# Nanobody variants against a Nocardia acyl-CoA-binding protein

The target, acyl-CoA-binding protein from Nocardia: MTDSQDAFEAAHADVRGLTPPPSQGVALQLYAYFQQAVVGDNTTEPPADDDSDARAKWNLWAGMKGMSRQEARSEYIALVENLKRLAGR

The starting nanobody, numbered sequentially along its chain: EVQLQASGGGLVQAGGSLRLSCAASGRYAGLYAMAWFRQAPGKEREFVTAISRSGGSTSYTDSVKGRFTISRDNAKNTVYLEMNSLKPEDTAVYYCATLLVGIGYYSNYANNVAYWGQGTQVTVSS

In silico complex, binder last:
């Protein structure tokens, strides 16, 4: 694994222990960056419009089209580090 | 969770300048990219400019490039919009907003906005 992949995996593990848990907006950021980092561009079918949470997640990930996996890992790591700082860790 | 307070609007003659401010407060205020949108009478709200969480990257709609400059002061969680060479078509209510992800990929869309500020009126007379 590259150094950024190791840091990304550590950040992913660390997010589970955060208190208080992230707000909805931050959780959406974490989700979208994670999906872009792990999968890359969203090529899936959009969910039904009446599931607003699933549609919001889908749209956010889809909107990141063209962001490299390395960029997405870096954004995820930075976001988790900021969350840890806010939590006093 | 994030509260946004926009200010600095006013009446200015064409060719003039204004500086808008958007102060963000709340536990997570510093974790978002920030954007300015505007809404002219009878029109839909449109994207104007955005700045990344760190301040290292910016994006502008074509009609304001070279005239508007976005910046941020992360110690104050405040975003600024310097508007120069103002034209009557810049007349609008200007809204600051937090963006969930990226500024170059998804900056214009409502589903990328987490929180909206109150608007501030900018009026440019001919």
């Amino acid at each position: 694994m590259t150094d950024s992949q190791d840091a990304f995996e550590a950040a992913h593990a660390d997010v589970r222990g955060l208190t208080p848990p992230p707000s909805q907006g931050v959780a959406l950021q974490l989700y979208a960056y994670f999906q872009q980092a792990v999968v890359g561009d969203n090529t899936t079918e959009p969910p039904a419009d009446d599931d607003s949470d699933a549609r919001a997640k889908w749209n956010l990930w889809a909107g990141m089209k063209g962001m490299s996996r390395q960029e997405a890992r870096s954004e995820y790591i930075a976001l988790v580090e900021n969350l840890k700082r806010l939590a006093g860790r | 969770e994030v509260q946004l307070q926009a200010s600095g609007g006013g009446l200015v003659q064409a060719g003039g300048s204004l500086r808008l401010s958007c102060a963000a407060s709340g536990r997570y205020a510093g974790l978002y990219a920030m954007a300015w949108f505007r809404q002219a009478p009878g029109k839909e709200r449109e994207f104007v400019t955005a700045i990344s969480r760190s301040g290292g990257s910016t994006s502008y709609t074509d009609s304001v490039k070279g005239r508007f400059t976005i910046s941020r002061d992360n110690a104050k969680n405040t975003v600024y919009l310097e508007m120069n060479s103002l034209k009557p078509e810049d007349t609008a209510v200007y809204y600051c907003a937090t963006l969930l992800v990226g500024i170059g990929y998804y900056s214009n869309y409502a589903n990328n906005v987490a929180y909206w500020g109150q608007g501030t009126q900018v009026t440019v007379s001919s």

All structures here are modelled, so read every effect on binding as a prediction, not a measurement.

## 1. L100P

Problem: Binder L100, in CDR3, rests on target G25, L28 and L60, and its backbone hydrogen-bonds to target Q29. Could you tell me whether L100P improves predicted affinity?

Solution: No, predicted affinity drops sharply, and the starting design remains the template. The model cannot place the variant reliably. Proline lacks a backbone NH and restricts the loop, which may disrupt both the hydrogen bond and the packing.

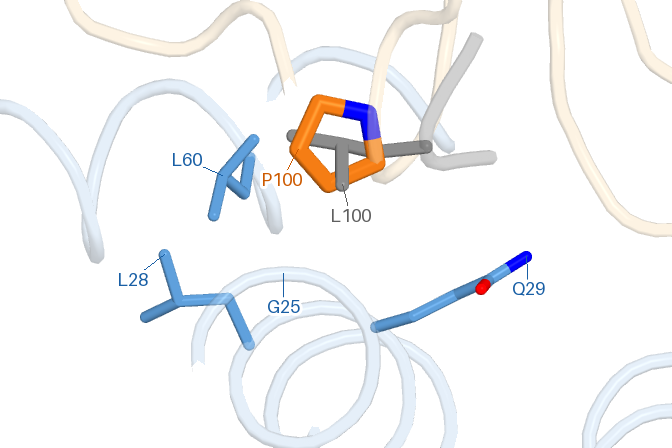
L100P near target G25, L28, Q29 and L60, with the old side chain gray, the new one orange and target residues blue. Only one of the repeated predictions is pictured each time, with dashes for its possible hydrogen bonds; the text counts only contacts that most of the models share.

## 2. L31I+Y32L+Y105R+V113I

Problem: In CDR1, L31 lies against target L79, N82, L83 and L86 and bonds through its backbone to target Q29, which binder Y32 also touches. In CDR3, Y105 covers the target from M64 to M67, while V113 has no steady contact. Comment on how L31I+Y32L+Y105R+V113I affects modelled binding.

Solution: It strongly disfavours modelled binding, and the template stands. No dependable pose emerges. Isoleucine's earlier branch may fit the leucine-rich helix poorly, and arginine puts a charge beside methionines, but the cause cannot be singled out.

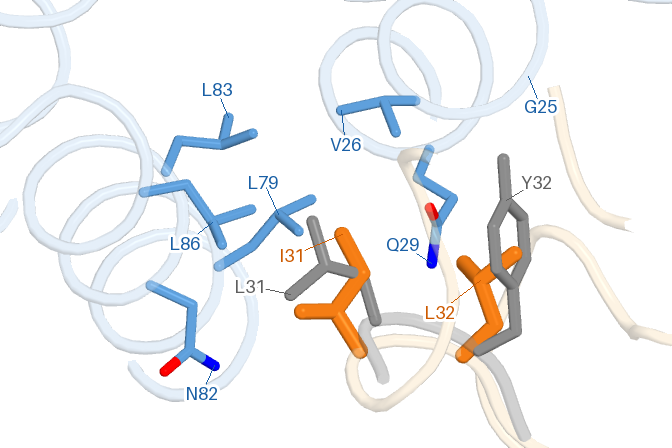
L31I and Y32L, laid onto the earlier pose, near target Q29, L79, L83 and L86.

## 3. Y32L+A33S+V101T

Problem: Binder Y32 touches target Q29, binder A33 has no steady partner, and binder V101 nestles among target A32, Y33, L60 and M64. What verdict would you give Y32L+A33S+V101T?

Solution: Very unfavourable; predicted binding goes down and the template stays. The variant's placement is uncertain. Threonine brings a hydroxyl into a largely nonpolar patch and leucine removes an aromatic ring; either could be responsible.

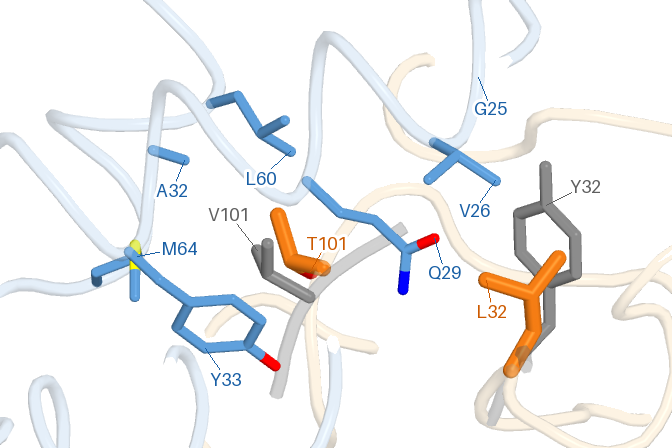
V101T and Y32L, laid onto the earlier pose, near target Q29, Y33, L60 and M64.

## 4. R27Y+Y28F+G102A

Problem: In CDR1, R27 touches target P20 and L86 and hydrogen-bonds to the L86 backbone, while Y28 lies on target S23, V26, L83 and L86. In CDR3, G102 grazes target Y33. Does R27Y+Y28F+G102A improve expected affinity?

Solution: Yes, expected affinity improves, and this becomes the template. Y27 keeps the arginine's contacts, F28 adds target P22, and A102 only brushes target Y33 and M67. Binder L31 gains target V26, and binder Y32 trades target Q29 for G25 and a hydrogen bond to S23. Binder L100 and V101 lose target L28 and Y33, respectively. Uncharged rings plausibly suit the prolines and leucines here, though this variant alone cannot divide the credit.

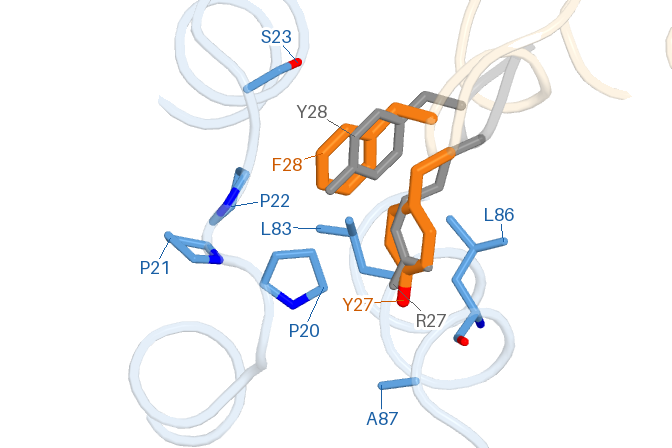
Y28F and R27Y near target P20, P22, S23, L83 and L86.

## 5. Y27V+F28S+Y32F+A102L

Problem: Binder Y27 and F28 span the target's proline loop and last helix. Binder Y32 touches target G25 and V26 and hydrogen-bonds to S23 and the V26 backbone; A102 skims target Y33 and M67. Comment on whether Y27V+F28S+Y32F+A102L favours predicted binding.

Solution: It heavily disfavours predicted binding, so the template holds. The model finds no convincing arrangement. Valine and serine probably leave nonpolar surface uncovered, and leucine may crowd position 102.

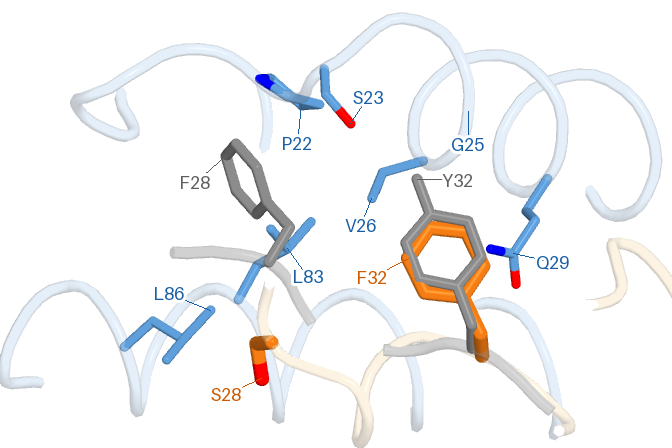
F28S and Y32F, laid onto the earlier pose, near target P22, S23, V26 and L83.

## 6. A110F

Problem: Binder A110, in CDR3, makes no lasting target contact. What is your verdict on A110F?

Solution: Neutral; computed binding is essentially flat, and the substitution is not kept. F110 also finds no partner, although binder A102 settles against target Y33. A larger hydrophobic side chain presumably offers little when it has no target surface to cover.

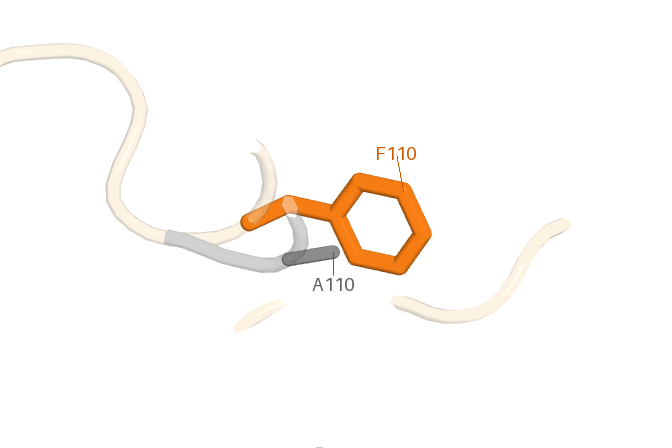
A110F, with no target residue close enough to draw.

## 7. F28Y+Y32F+Y105S

Problem: Binder F28 sits among target P22, S23, V26, L83 and L86, and Y32 hydrogen-bonds to target S23 and V26. Binder Y105 lies along target G66, M67 and E71, hydrogen-bonding to the glutamate. Can you tell me whether F28Y+Y32F+Y105S raises predicted affinity?

Solution: No, predicted affinity falls steeply, and the template is unchanged. There is no trustworthy pose to inspect. Serine is probably too short to replace Y105's packing, but the CDR1 hydroxyl changes could also contribute.

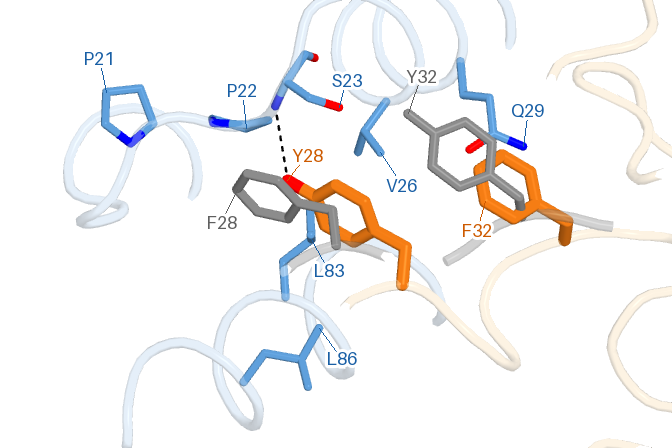
F28Y and Y32F near target P22, S23, V26, Q29 and L83.

## 8. Y27R+Y32F+V101G

Problem: Binder Y27 engages target P20 and L86, Y32 hydrogen-bonds to target S23 and V26, and V101 leans on target L60. Comment on the expected effect of Y27R+Y32F+V101G.

Solution: It greatly disfavours expected binding and is set aside. R27 retains only P20, and F32 touches G25 and V26 without hydrogen bonds. G101 gives up L60 for a backbone bond to target Q29, which gains packing from binder L100 but loses a bond from binder R53. The lost hold on L86 and L60 may outweigh the gains.

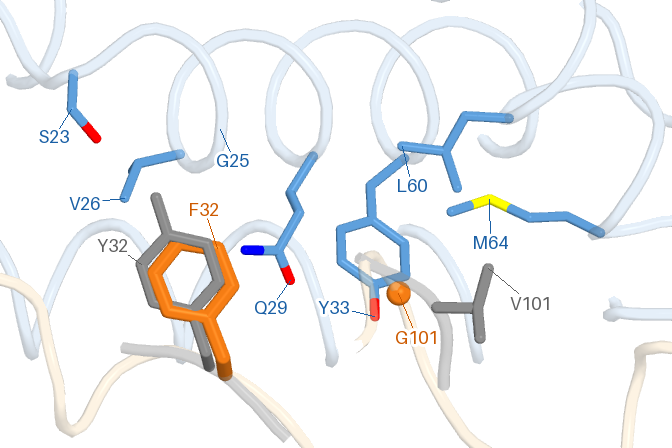
Y32F and V101G near target S23, G25, V26, Q29 and L60.

## 9. Y27R

Problem: Binder Y27 lies against target P20 and L86 and hydrogen-bonds to the L86 backbone. What verdict would you give Y27R alone?

Solution: Very unfavourable; modelled binding goes down, and Y27 stays. R27 reaches P20 but lets go of L86, and binder Y32 loses its bond to target S23. Arginine does reach L86 in the starting design, so the rigid ring likely holds that contact more dependably. This suggests Y27 contributes to the gain in variant 4, and its loss could suffice to explain variant 8.

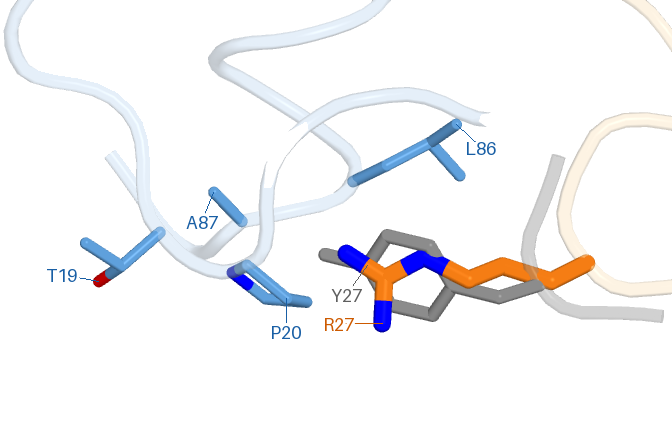
Y27R near target T19, P20, L86 and A87.

## 10. Y27F+F28I+A102L

Problem: Binder Y27 bonds to the target's L86 backbone, F28 fills the space between target P22 and L83, and A102 lightly meets target Y33 and M67. Would Y27F+F28I+A102L improve computed affinity?

Solution: No, computed affinity drops a long way, and the template remains. The complex cannot be modelled with confidence. Phenylalanine lacks the hydroxyl that presumably bonds to L86, and both isoleucine and leucine change the shape of the fit. Hydrophobicity alone seems insufficient.

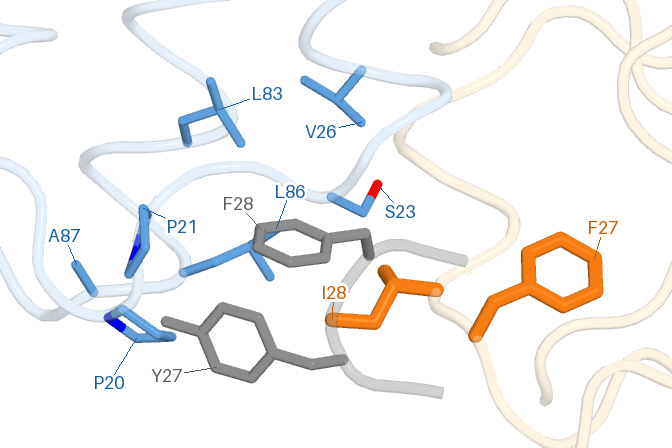
F28I and Y27F near target P20, S23, V26, L83 and L86.

## 11. Y106S

Problem: Binder Y106, in CDR3, rests on target G63. Comment on whether Y106S favours or disfavours predicted binding.

Solution: It favours predicted binding and joins the template. S106 just grazes G63, binder A102 now presses on target Y33, and binder Y32 loses its bond to the target's V26 backbone. These contacts do not clearly explain the gain; perhaps a smaller residue lets CDR3 settle more comfortably.

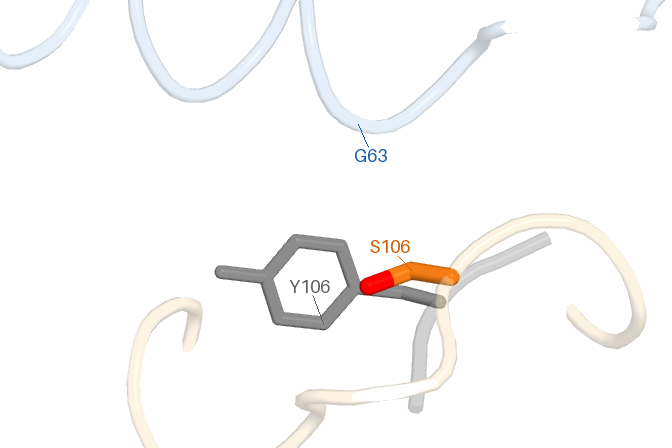
Y106S beside target G63.

## 12. Y27R+Y32F+A102G+S107G

Problem: Binder Y27 holds target P20 and L86, Y32 bonds to target S23, A102 meets target Y33, and S107 has no steady contact. How would you judge Y27R+Y32F+A102G+S107G?

Solution: Strongly unfavourable; expected binding goes down, leaving the template as it is. The binding mode is unresolved. Y27R is the natural suspect, given its effect alone, and the glycines may also loosen CDR3.

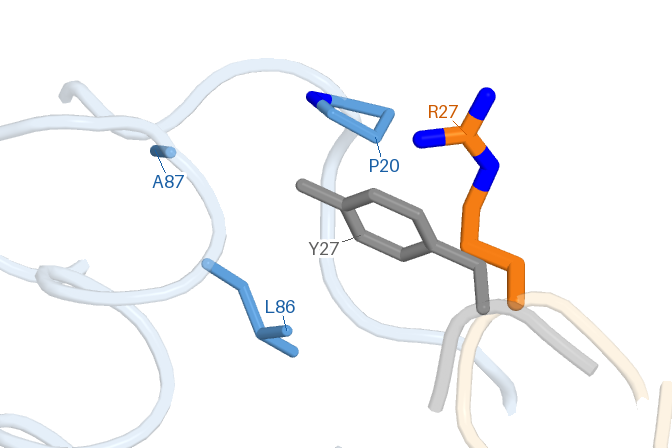
Y27R, laid onto the earlier pose, near target P20, L86 and A87.

## 13. Y32F+R53G+G56S+A110F

Problem: Binder Y32 touches target G25 and V26 and bonds to S23. In CDR2, R53 forms a salt bridge with target E75, hydrogen-bonds to Q29 and touches L79. Binder G56 and A110 have no steady partners. Could you tell me whether Y32F+R53G+G56S+A110F improves predicted affinity?

Solution: Yes, predicted affinity improves, and all these substitutions enter the template. F32 keeps G25 and V26 without the hydrogen bond, while G53 and F110 make no steady contact. S56 and binder S54 now hydrogen-bond to E75. Binder L100 gains target Q29, A102 moves from target Y33 to M64, and V101 loosens from target L60.

Removing the long arginine may let the serines approach the glutamate, though no substitution can claim the gain alone. Y32F is evidently tolerated here, so its presence in earlier losing variants does not establish that it is harmful.

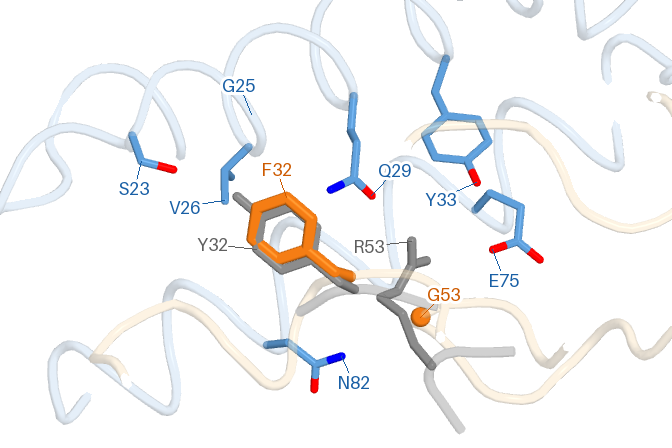
Y32F and R53G near target S23, G25, V26, Q29 and E75.

## 14. A114H

Problem: Binder A114, in CDR3, has no consistent target contact. Comment on what A114H does to modelled binding.

Solution: Modelled binding is about level, and the template keeps alanine. H114 brushes target G25, while binder L100 loses target L60 and binder Y105 loses target M64. So glancing a contact probably adds little, and the losses have no evident net cost.

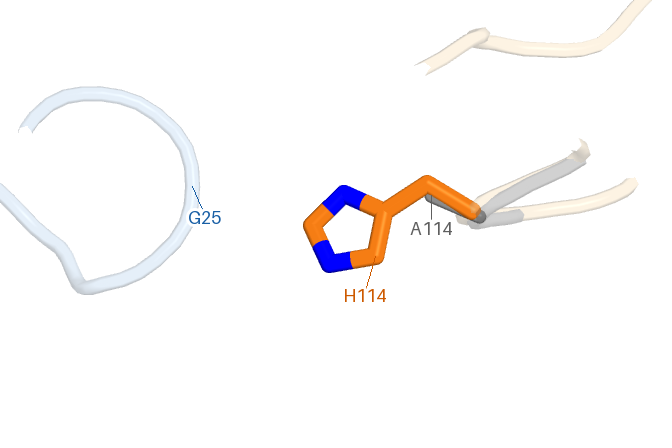
A114H beside target G25.

## 15. Y27F+S56N+L100F

Problem: Binder Y27 bonds to the target's L86 backbone, S56 bonds to target E75, and L100 fits against target G25, Q29 and L60. What verdict would you give Y27F+S56N+L100F?

Solution: Highly unfavourable; computed binding goes down, and the template is retained. No reliable pose results. The variant removes one hydroxyl at 27, replaces another with a longer amide at 56, and puts a ring into a space that suits leucine; any of these could hurt.

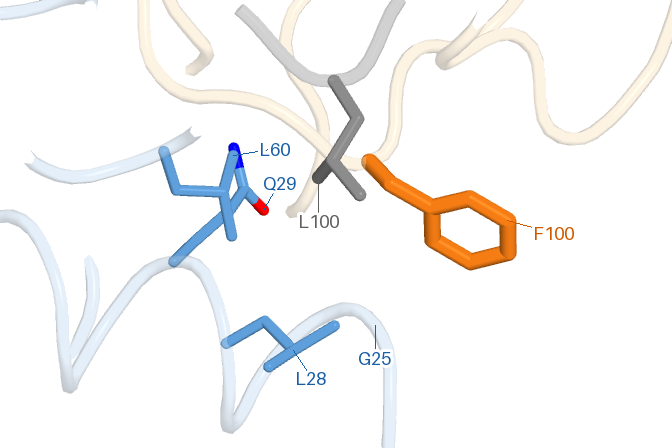
L100F near target G25, L28, Q29 and L60.

## 16. Y27R+F28Y+V101T+A102G

Problem: Binder Y27 meets target P20 and L86, and F28 covers target P22, S23, V26 and L83. Binder V101 skims target L60, and A102 rests on target M64. Does Y27R+F28Y+V101T+A102G raise expected affinity?

Solution: No, expected affinity drops severely, and the template stands. The model cannot settle on a placement. The variant undoes all of variant 4 and makes position 101 more polar; Y27R probably accounts for at least part of the loss.

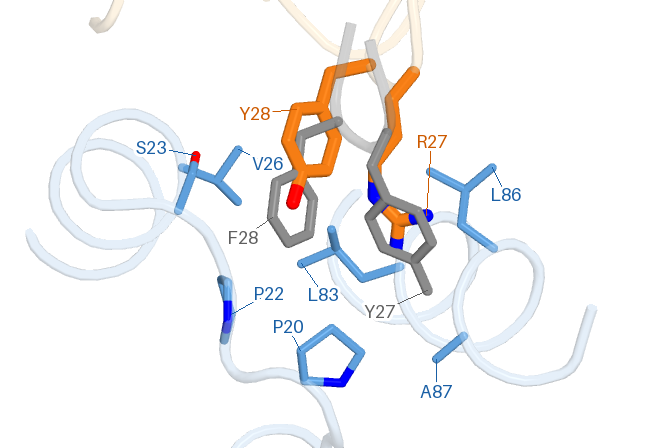
F28Y and Y27R near target P20, P22, V26, L83 and L86.

## What the target wants from a binder

The best design is variant 13, which carries R27Y+Y28F+Y32F+R53G+G56S+G102A+Y106S+A110F. Its interface is confidently modelled, and it is predicted to bind far better than the start.

Its sequence: EVQLQASGGGLVQAGGSLRLSCAASGYFAGLFAMAWFRQAPGKEREFVTAISGSGSSTSYTDSVKGRFTISRDNAKNTVYLEMNSLKPEDTAVYYCATLLVAIGYSSNYFNNVAYWGQGTQVTVSS

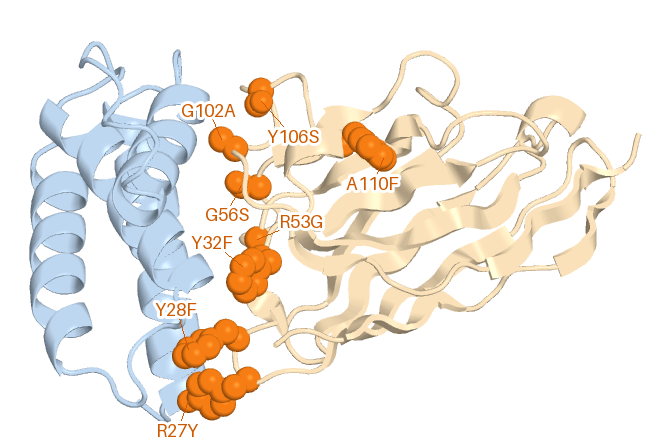
The whole final complex, target pale blue and binder pale orange, with side chains that differ from the start as orange spheres.

The predictions favour a largely nonpolar CDR1 covering the target's proline loop and adjoining helices. The clearest preference is for tyrosine over arginine at binder position 27, against target P20 and L86. Binder F28 and L31 cover the surface around target V26 and L83, with the L31 backbone bonding to target Q29, and position 32 accepts either aromatic ring tested beside target G25.

In CDR2, the favoured design meets target E75 with short hydrogen-bonding side chains, S54 and S56, and does without the salt bridge. In CDR3, it keeps L100 against target G25, Q29 and L60, a small A102 on target M64, and Y105 along target M64, G66 and M67. Serine is preferred to tyrosine at 106.

The predictions argue most directly against proline at binder position 100 and arginine at 27. Replacing the ring at 28 or 105 with a nonaromatic side chain, or putting leucine at 102, also looks risky, though these are tested only in combination. Added bulk at 110 or 114, where the target is scarcely within reach, brings no predicted gain by itself.